Side-chain changes in a minibinder against an AlpA family phage regulatory protein

The binder covered a surface of the AlpA family phage regulatory protein made of two helices, a pair of strands and their adjoining loops. On this surface, basic and polar side chains surrounded a hydrophobic patch that included an exposed tyrosine. All structures and outcomes described here were predicted by a structural model, and none was verified by experiment.

Target sequence: MRLLSFNELKAAKGVPYAKQHIYRLMASGEFPRSVQLSANRVAWLESEIDSWINERIDARNRVAA

Starting binder, 89 residues: GLSPEEAADAAIALHKEIAPRYRALRGDEARRRMIRRLVAGVEEDAVLESLVRYSQVMAGDADSEEEHEMHTMMNRVRAEELERRRAAQ

The predicted pose of the binder on its target:
């Protein structure tokens, strides 16, 4: 199990969103919720980010077919 | 009641208003007092909850030590008020 910081979302997974946009998507249920590591530190489960990316790939494949 | 999205949009908007006010003040006490005043005016608990969560996100991987300190102070003052409201329920 690996946790990703905000900077690692872009650097490791190519997720290009600003913090404000990620927060909006989390609030709407359209992005994986963060895990609170401390009072002022959050992270995301890599497996959940991977699943989120795969769902978008699957949606593209349905539309393109 | 507000949707999670409406609460998040309100929190983001309120958070943006703080940065120039924070920078215009000198000293931690003046800054905390300003943040406490703004937090006291937040009527909806859902918006206050969103403000706490948003400041946690904004403090992580901050662009500078000053930004980290600002977001951390926002988070602590907001969390204190949220805890006060929950204890009163």
């Amino acid at each position: 199990m690996r946790l990703l910081s905000f900077n690692e979302l872009k650097a490791a997974k190519g997720v290009p969103y600003a913090k404000q946009h990620i927060y909006r998507l989390m609030a709407s249920g359209e992005f994986p919720r963060s895990v609170q590591l401390s009072a002022n530190r959050v992270a995301w489960l890599e497996s959940e980010i991977d699943s989120w990316i795969n769902e978008r790939i699957d949606a593209r494949n349905r539309v393109a077919a | 009641g507000l949707s999670p999205e409406e609460a998040a949009d309100a929190a983001i908007a309120l958070h943006k208003e703080i940065a120039p006010r924070y920078r215009a003040l000198r000293g931690d006490e003046a800054r905390r007092r300003m943040i406490r005043r703004l937090v006291a005016g937040v009527e909806e608990d859902a918006v206050l909850e969103s403000l706490v969560r948003y400041s946690q996100v904004m403090a992580g991987d901050a662009d500078s030590e000053e930004e980290h300190e600002m977001h951390t102070m926002m988070n602590r003052v907001r969390a204190e008020e949220l805890e006060r409201r929950r204890a009163a329920q």

Binder helix 3 formed the centre of the interface, with S50, R53 and Y54 gathered around target Y23. The end of that helix and the following loop held target K19 through backbone hydrogen bonds. Helix 1 lay against target Q20, Y23, R24 and S28, while helix 4 reached target N40. Each trial made changes to the working design, meaning the best binder so far, and was compared with it.

The first trial, V57M in helix 3, ranked lower. Valine had rested against target K19, whereas methionine also reached I22, Y23, V42 and W44, and binder D61 gained a salt bridge to target R41. These added contacts did not explain the decline.

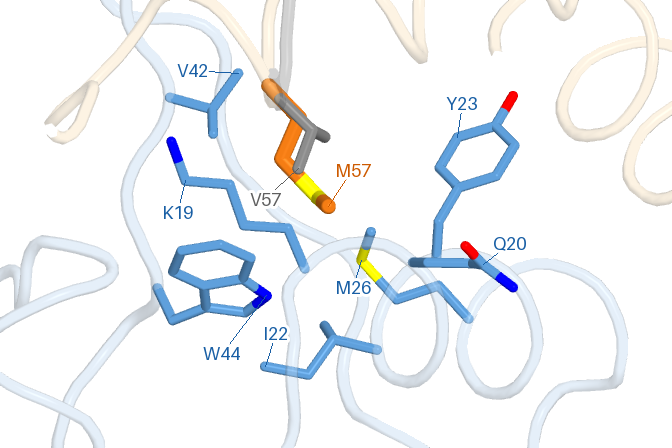
V57M beside target K19, I22, Y23, V42 and W44, with the old side chain in gray, the new one in orange and target residues in blue. Dashes in these pictures mark polar contacts in a single prediction; the text counts only contacts that most of the models share.

G60N, in the loop after helix 3, ranked far worse. The glycine backbone had hydrogen-bonded to target K19, and the variant could not be placed reliably on the target. Asparagine may have been too bulky for this close approach.

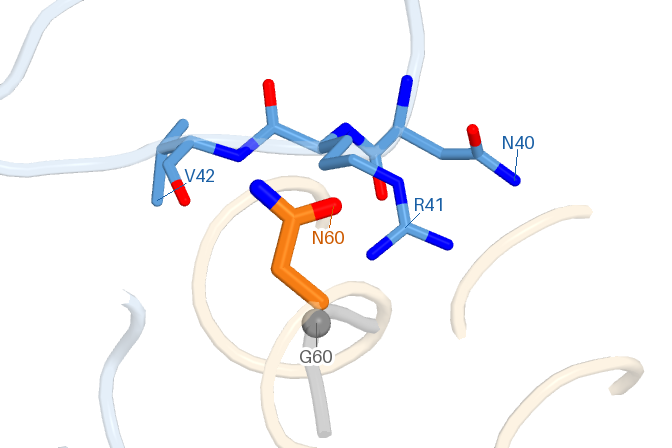
G60N laid onto the earlier design's pose, near target N40, R41 and V42.

Together, A13D, Q56A and V57M left the ranking about level. Binder position 13 made no lasting contact in either form. Alanine at 56 only grazed target Q36, against which glutamine had packed, while methionine again spread across the hydrophobic patch. The other changes may have offset the cost of methionine, but their effects were not separated.

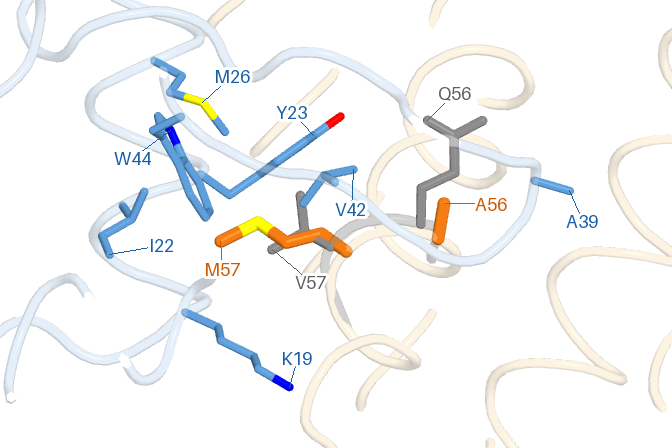
V57M and Q56A with target K19, Y23, A39, V42 and W44.

R53E, in helix 3, also ranked about the same. Glutamate kept the packing against target Y23, added a hydrogen bond to it and formed a salt bridge with target R33. Binder S50, however, lost a hydrogen bond to Y23, so gains and losses may have cancelled.

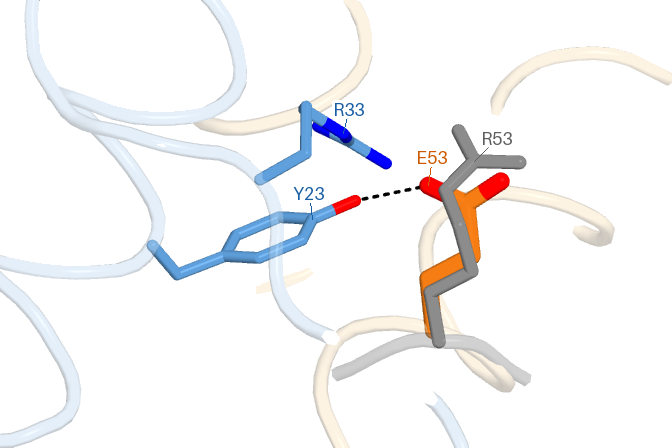
R53E with target Y23 and R33.

With Y54S, the modelled interface deteriorated sharply. The binder's tyrosine had lain against target Q20 and Y23, and no dependable arrangement emerged without it. Serine was presumably too small to replace the broad face of the ring.

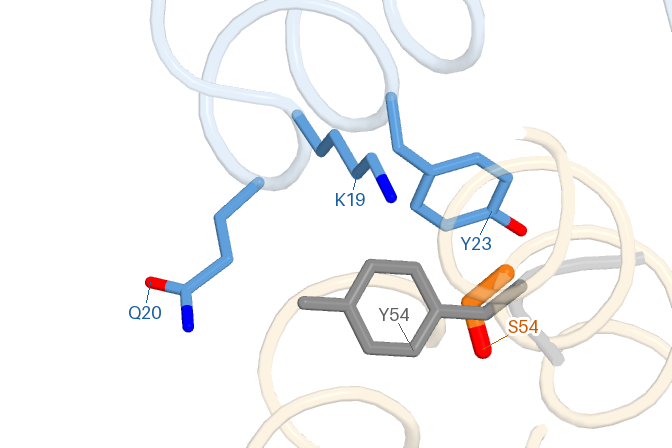
Y54S near target K19, Q20 and Y23.

The combination of E5S, A8L and Y54H ranked far lower. Binder E5 had touched target S28, and binder A8 and Y54 had both met target Y23. The variant's position was uncertain, and although losing Y54 was a plausible cause, no single change could be blamed.

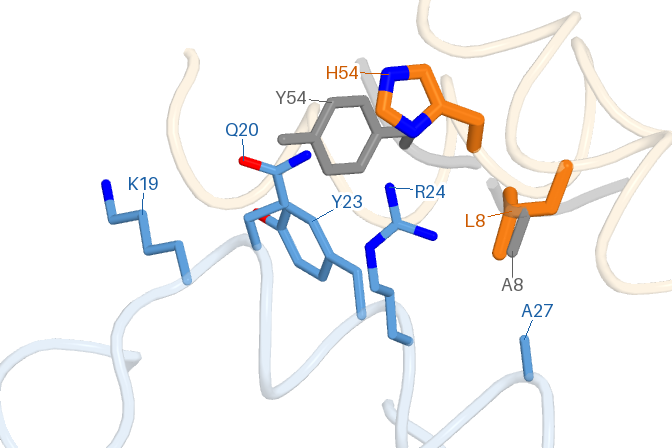
Y54H and A8L with target Q20, Y23, R24 and A27.

Q56R, in helix 3, was predicted to improve binding and gave a new working design. Glutamine had packed only against target Q36. Arginine extended along A39, N40, R41 and V42 as well and hydrogen-bonded to the backbone of A39. Its length and its hydrogen-bond donors probably suited this turn between the target's strands, despite the positive charge nearby.

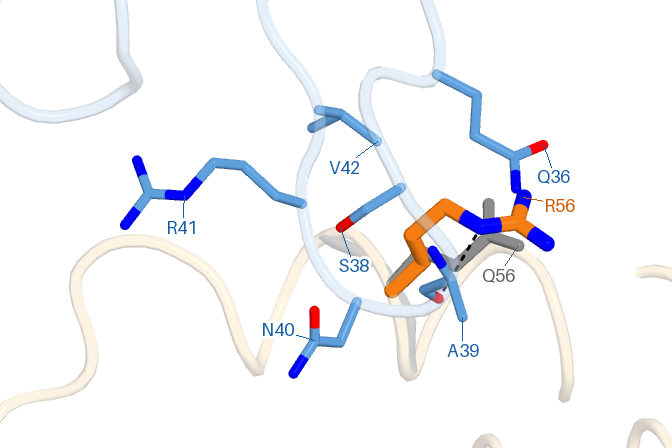
Q56R alongside target Q36, A39, N40, R41 and V42.

K16R, Y54L and R56D, made together, ranked far worse. Binder K16 had merely brushed target Q20, but the other two changes removed the ring beside target Y23 and the arginine along the turn. Either loss could have explained why the binder had no well-defined position.

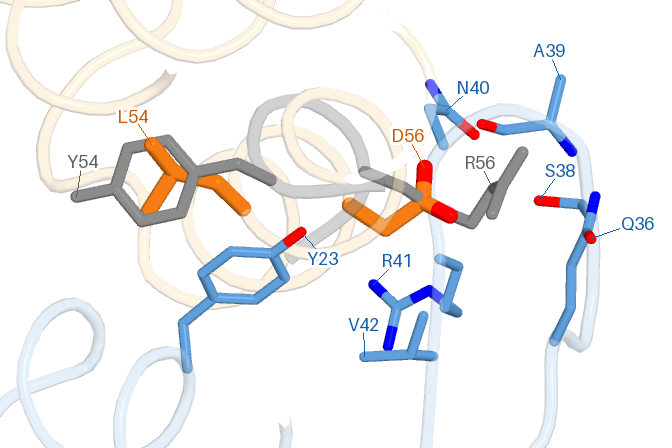
R56D and Y54L laid onto the earlier design's pose, with target Y23, Q36, A39 and R41.

E67K, in helix 4, was predicted to impair binding severely. Glutamate had made no persistent contact with the target, so the contacts did not explain the loss of a reliable complex. Added positive charge may have been unfavourable against a basic surface.

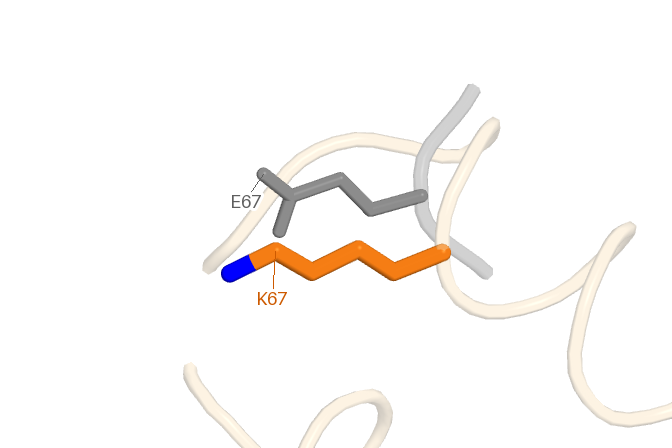
E67K laid onto the earlier design's pose, with no target residue close enough to draw.

R56Y ranked much lower. Arginine had followed the target's turn and bonded to the backbone of target A39, whereas the tyrosine variant had no clear placement. A rigid ring probably could not follow the same path.

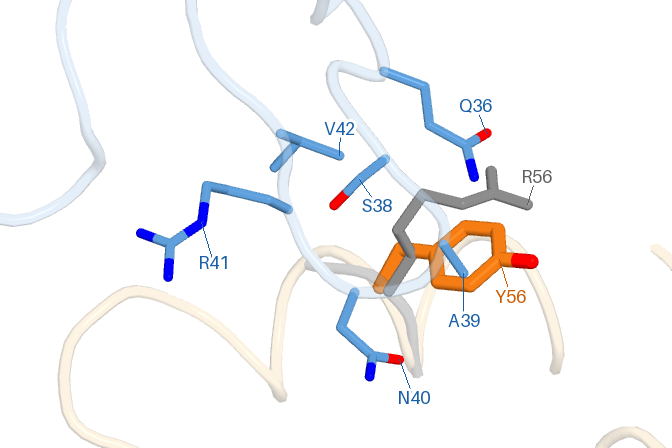
R56Y with target Q36, A39, N40 and R41.

When E5F, I12Q and H68Q were combined, the modelled interface deteriorated greatly. Binder E5 had met target S28, binder I12 had packed against target Q20 and Y23, and binder H68 had skimmed target N40. No trustworthy pose remained. A polar residue at 12 may have weakened hydrophobic packing, but that change was never isolated.

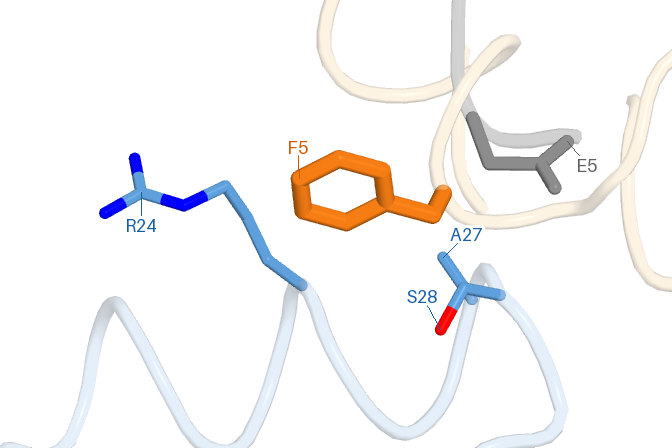
E5F near target R24, A27 and S28.

R21E, in helix 1, ranked higher and was carried forward with Q56R. Neither side chain made steady contact with the target. Longer-range attraction to the basic surface was a possible reason, consistent with the opposite result for E67K, although R53E had shown that added negative charge did not always help.

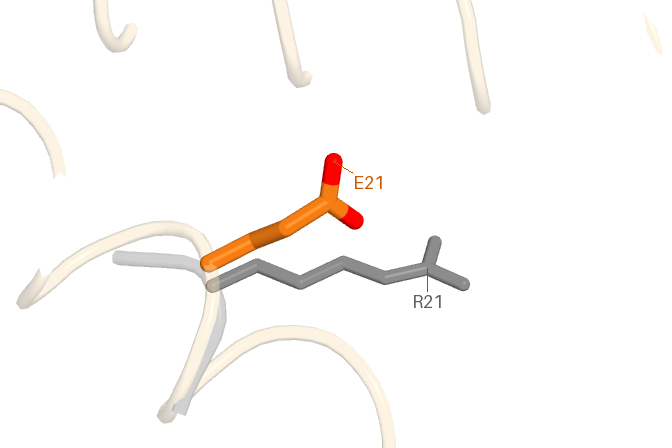
R21E, with no target residue near enough to be shown.

R56Y was then tried in this new background and again ranked far worse. Here arginine had hydrogen-bonded to target Q36 as well as to the A39 backbone, and its replacement once more left the binder's position unresolved. Binder E21 evidently did not compensate.

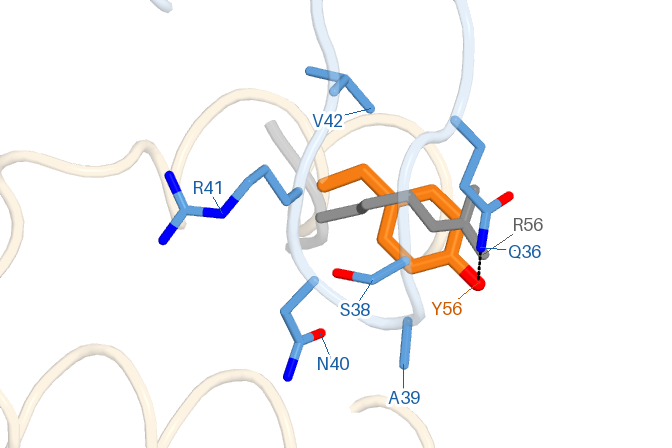
R56Y beside target Q36, S38, A39 and V42.

S50N, in helix 3, made no appreciable difference to the ranking. Asparagine reproduced the backbone and side-chain hydrogen bonds that serine had made to target Y23, suggesting that either small polar residue could serve.

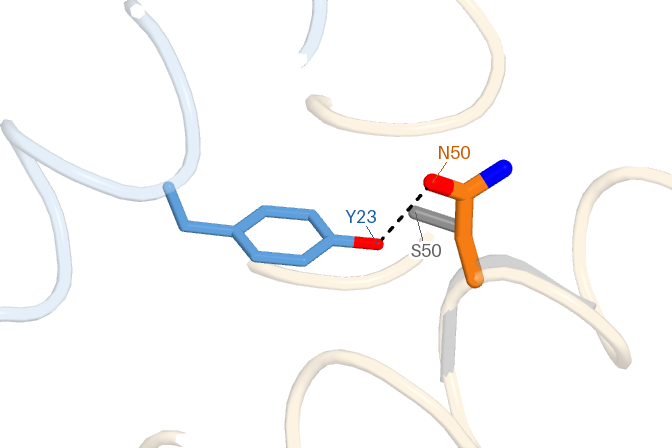
S50N beside target Y23.

D61S, in the loop after helix 3, was predicted to impair binding greatly. Aspartate had hydrogen-bonded to target S5 and the backbone of F6 and N7, and had formed a salt bridge with target R41. Serine lost these bonds, though its backbone still held target K19. Binder R56 also lost its hold on target A39 and N40, while binder H68 gained packing against N40. A carboxylate suits the free backbone NH groups at the start of a helix, so D61 probably anchored the whole loop.

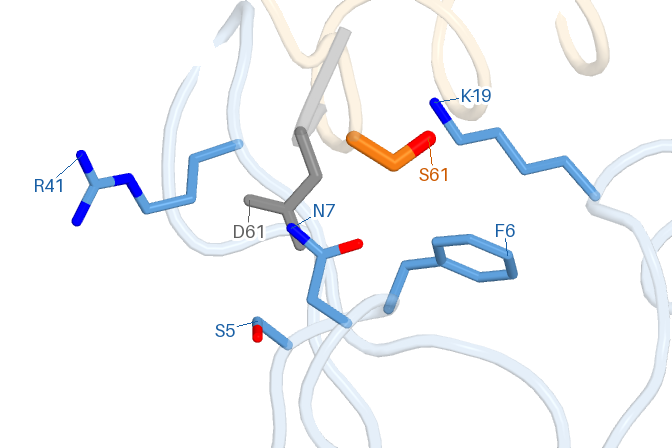
D61S with target S5, F6, N7, K19 and R41.

V57I ranked about level with the working design. Valine by now touched target K19 and V42, and isoleucine added Y23 and M26. Wider hydrophobic contact at this position again seemed insufficient by itself.

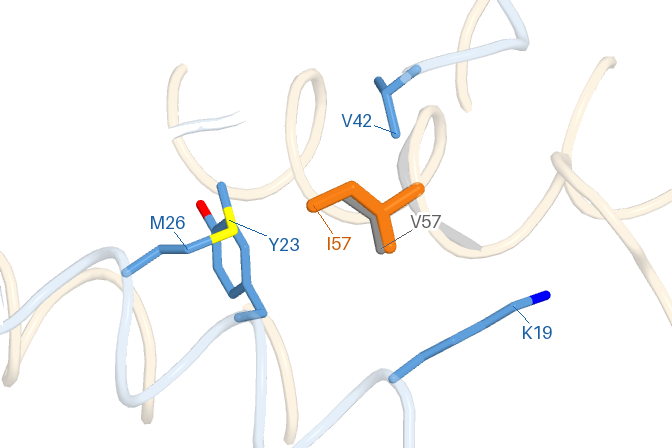
V57I among target K19, Y23, M26 and V42.

Y54F ranked worse. Phenylalanine preserved the packing against target Q20 and Y23, which may explain why it cost less than serine had. Elsewhere, binder N75 lost a hydrogen bond to the backbone of target A39. The local contacts did not reveal why the hydroxyl mattered.

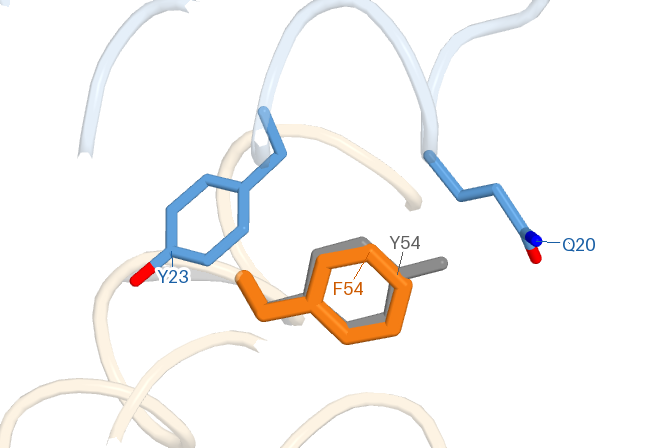
Y54F against target Q20 and Y23.

With S50N, V57M and G60S together, the modelled interface improved, and all three changes were kept. Asparagine added packing to its hydrogen bonds with target Y23, and methionine extended to target I22, Y23 and W44. Serine retained the backbone bond to target K19, while newly touching R41 and hydrogen-bonding to the V42 backbone. Binder I12 regained contact with target R24, although binder D61, T72 and N75 gave up interactions with target F6, N40 and A39, respectively. Since S50N alone had been neutral and V57M unfavourable in the starting design, the gain may have come from serine or from the combination, but G60S was never tested alone.

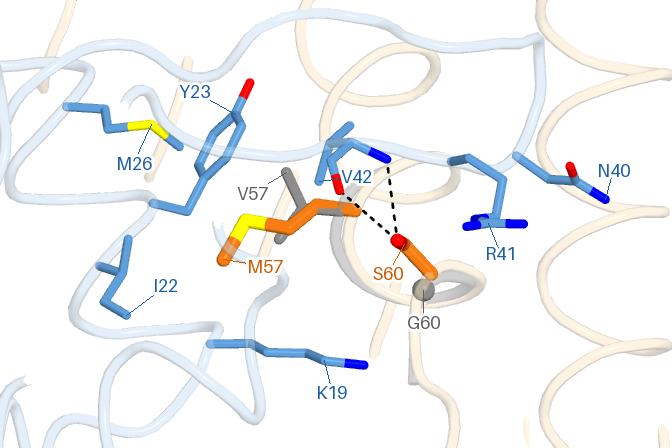
V57M and G60S with target K19, I22, Y23, R41 and V42.

N50S, M57A and D63E together ranked far lower. Serine kept the hydrogen bonds to target Y23 but not the packing, and binder position 63 had no stable contact before or after. Alanine lost everything methionine had touched and met only target F6. Binder I12 also separated from target R24, and binder D61 from target N7. An underfilled hydrophobic patch was a plausible cause, though not an isolated one.

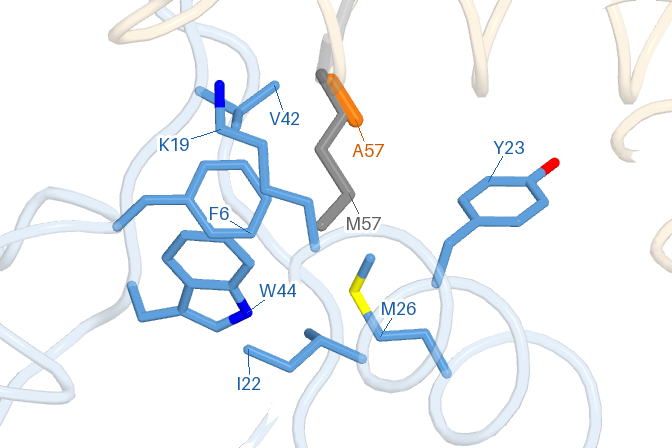
M57A with target F6, K19, I22, Y23, V42 and W44.

The best design overall carried R21E, S50N, Q56R, V57M and G60S. It ranked far better than the starting binder, and its interface was predicted with confidence.

Final binder: GLSPEEAADAAIALHKEIAPEYRALRGDEARRRMIRRLVAGVEEDAVLENLVRYSRMMASDADSEEEHEMHTMMNRVRAEELERRRAAQ

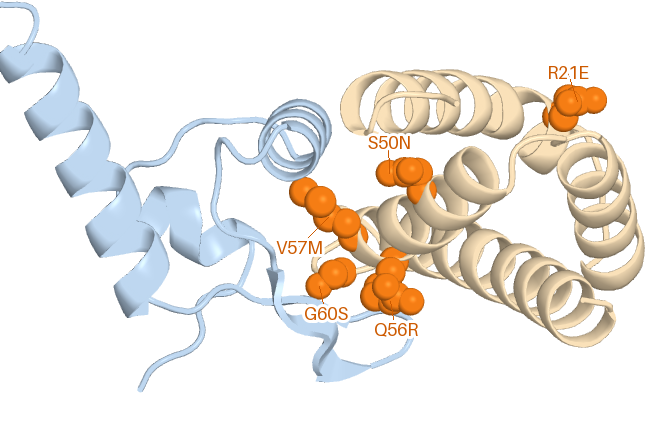
The whole final complex, with the target in pale blue, the binder in pale orange and side chains that differ from the start as orange spheres.

Against this target, the predictions favoured an interface carried by binder helix 3 and the following loop. They preferred tyrosine at 54 against target Q20 and Y23, arginine at 56 along the turn around target A39, and aspartate at 61 beside target S5, F6 and N7. Binder position 50 accepted serine or asparagine as a partner for target Y23. Position 57 suited a hydrophobic residue, with methionine favoured only in the company of binder N50 and S60. In helix 1, hydrophobic I12 and the salt bridge from D9 to target R24 remained as supporting contacts, and away from the interface glutamate was preferred to a basic residue at 21 and 67. The predictions argued against shrinking Y54 or removing its hydroxyl, placing tyrosine at 56 or asparagine at 60, and giving up the carboxylate at 61.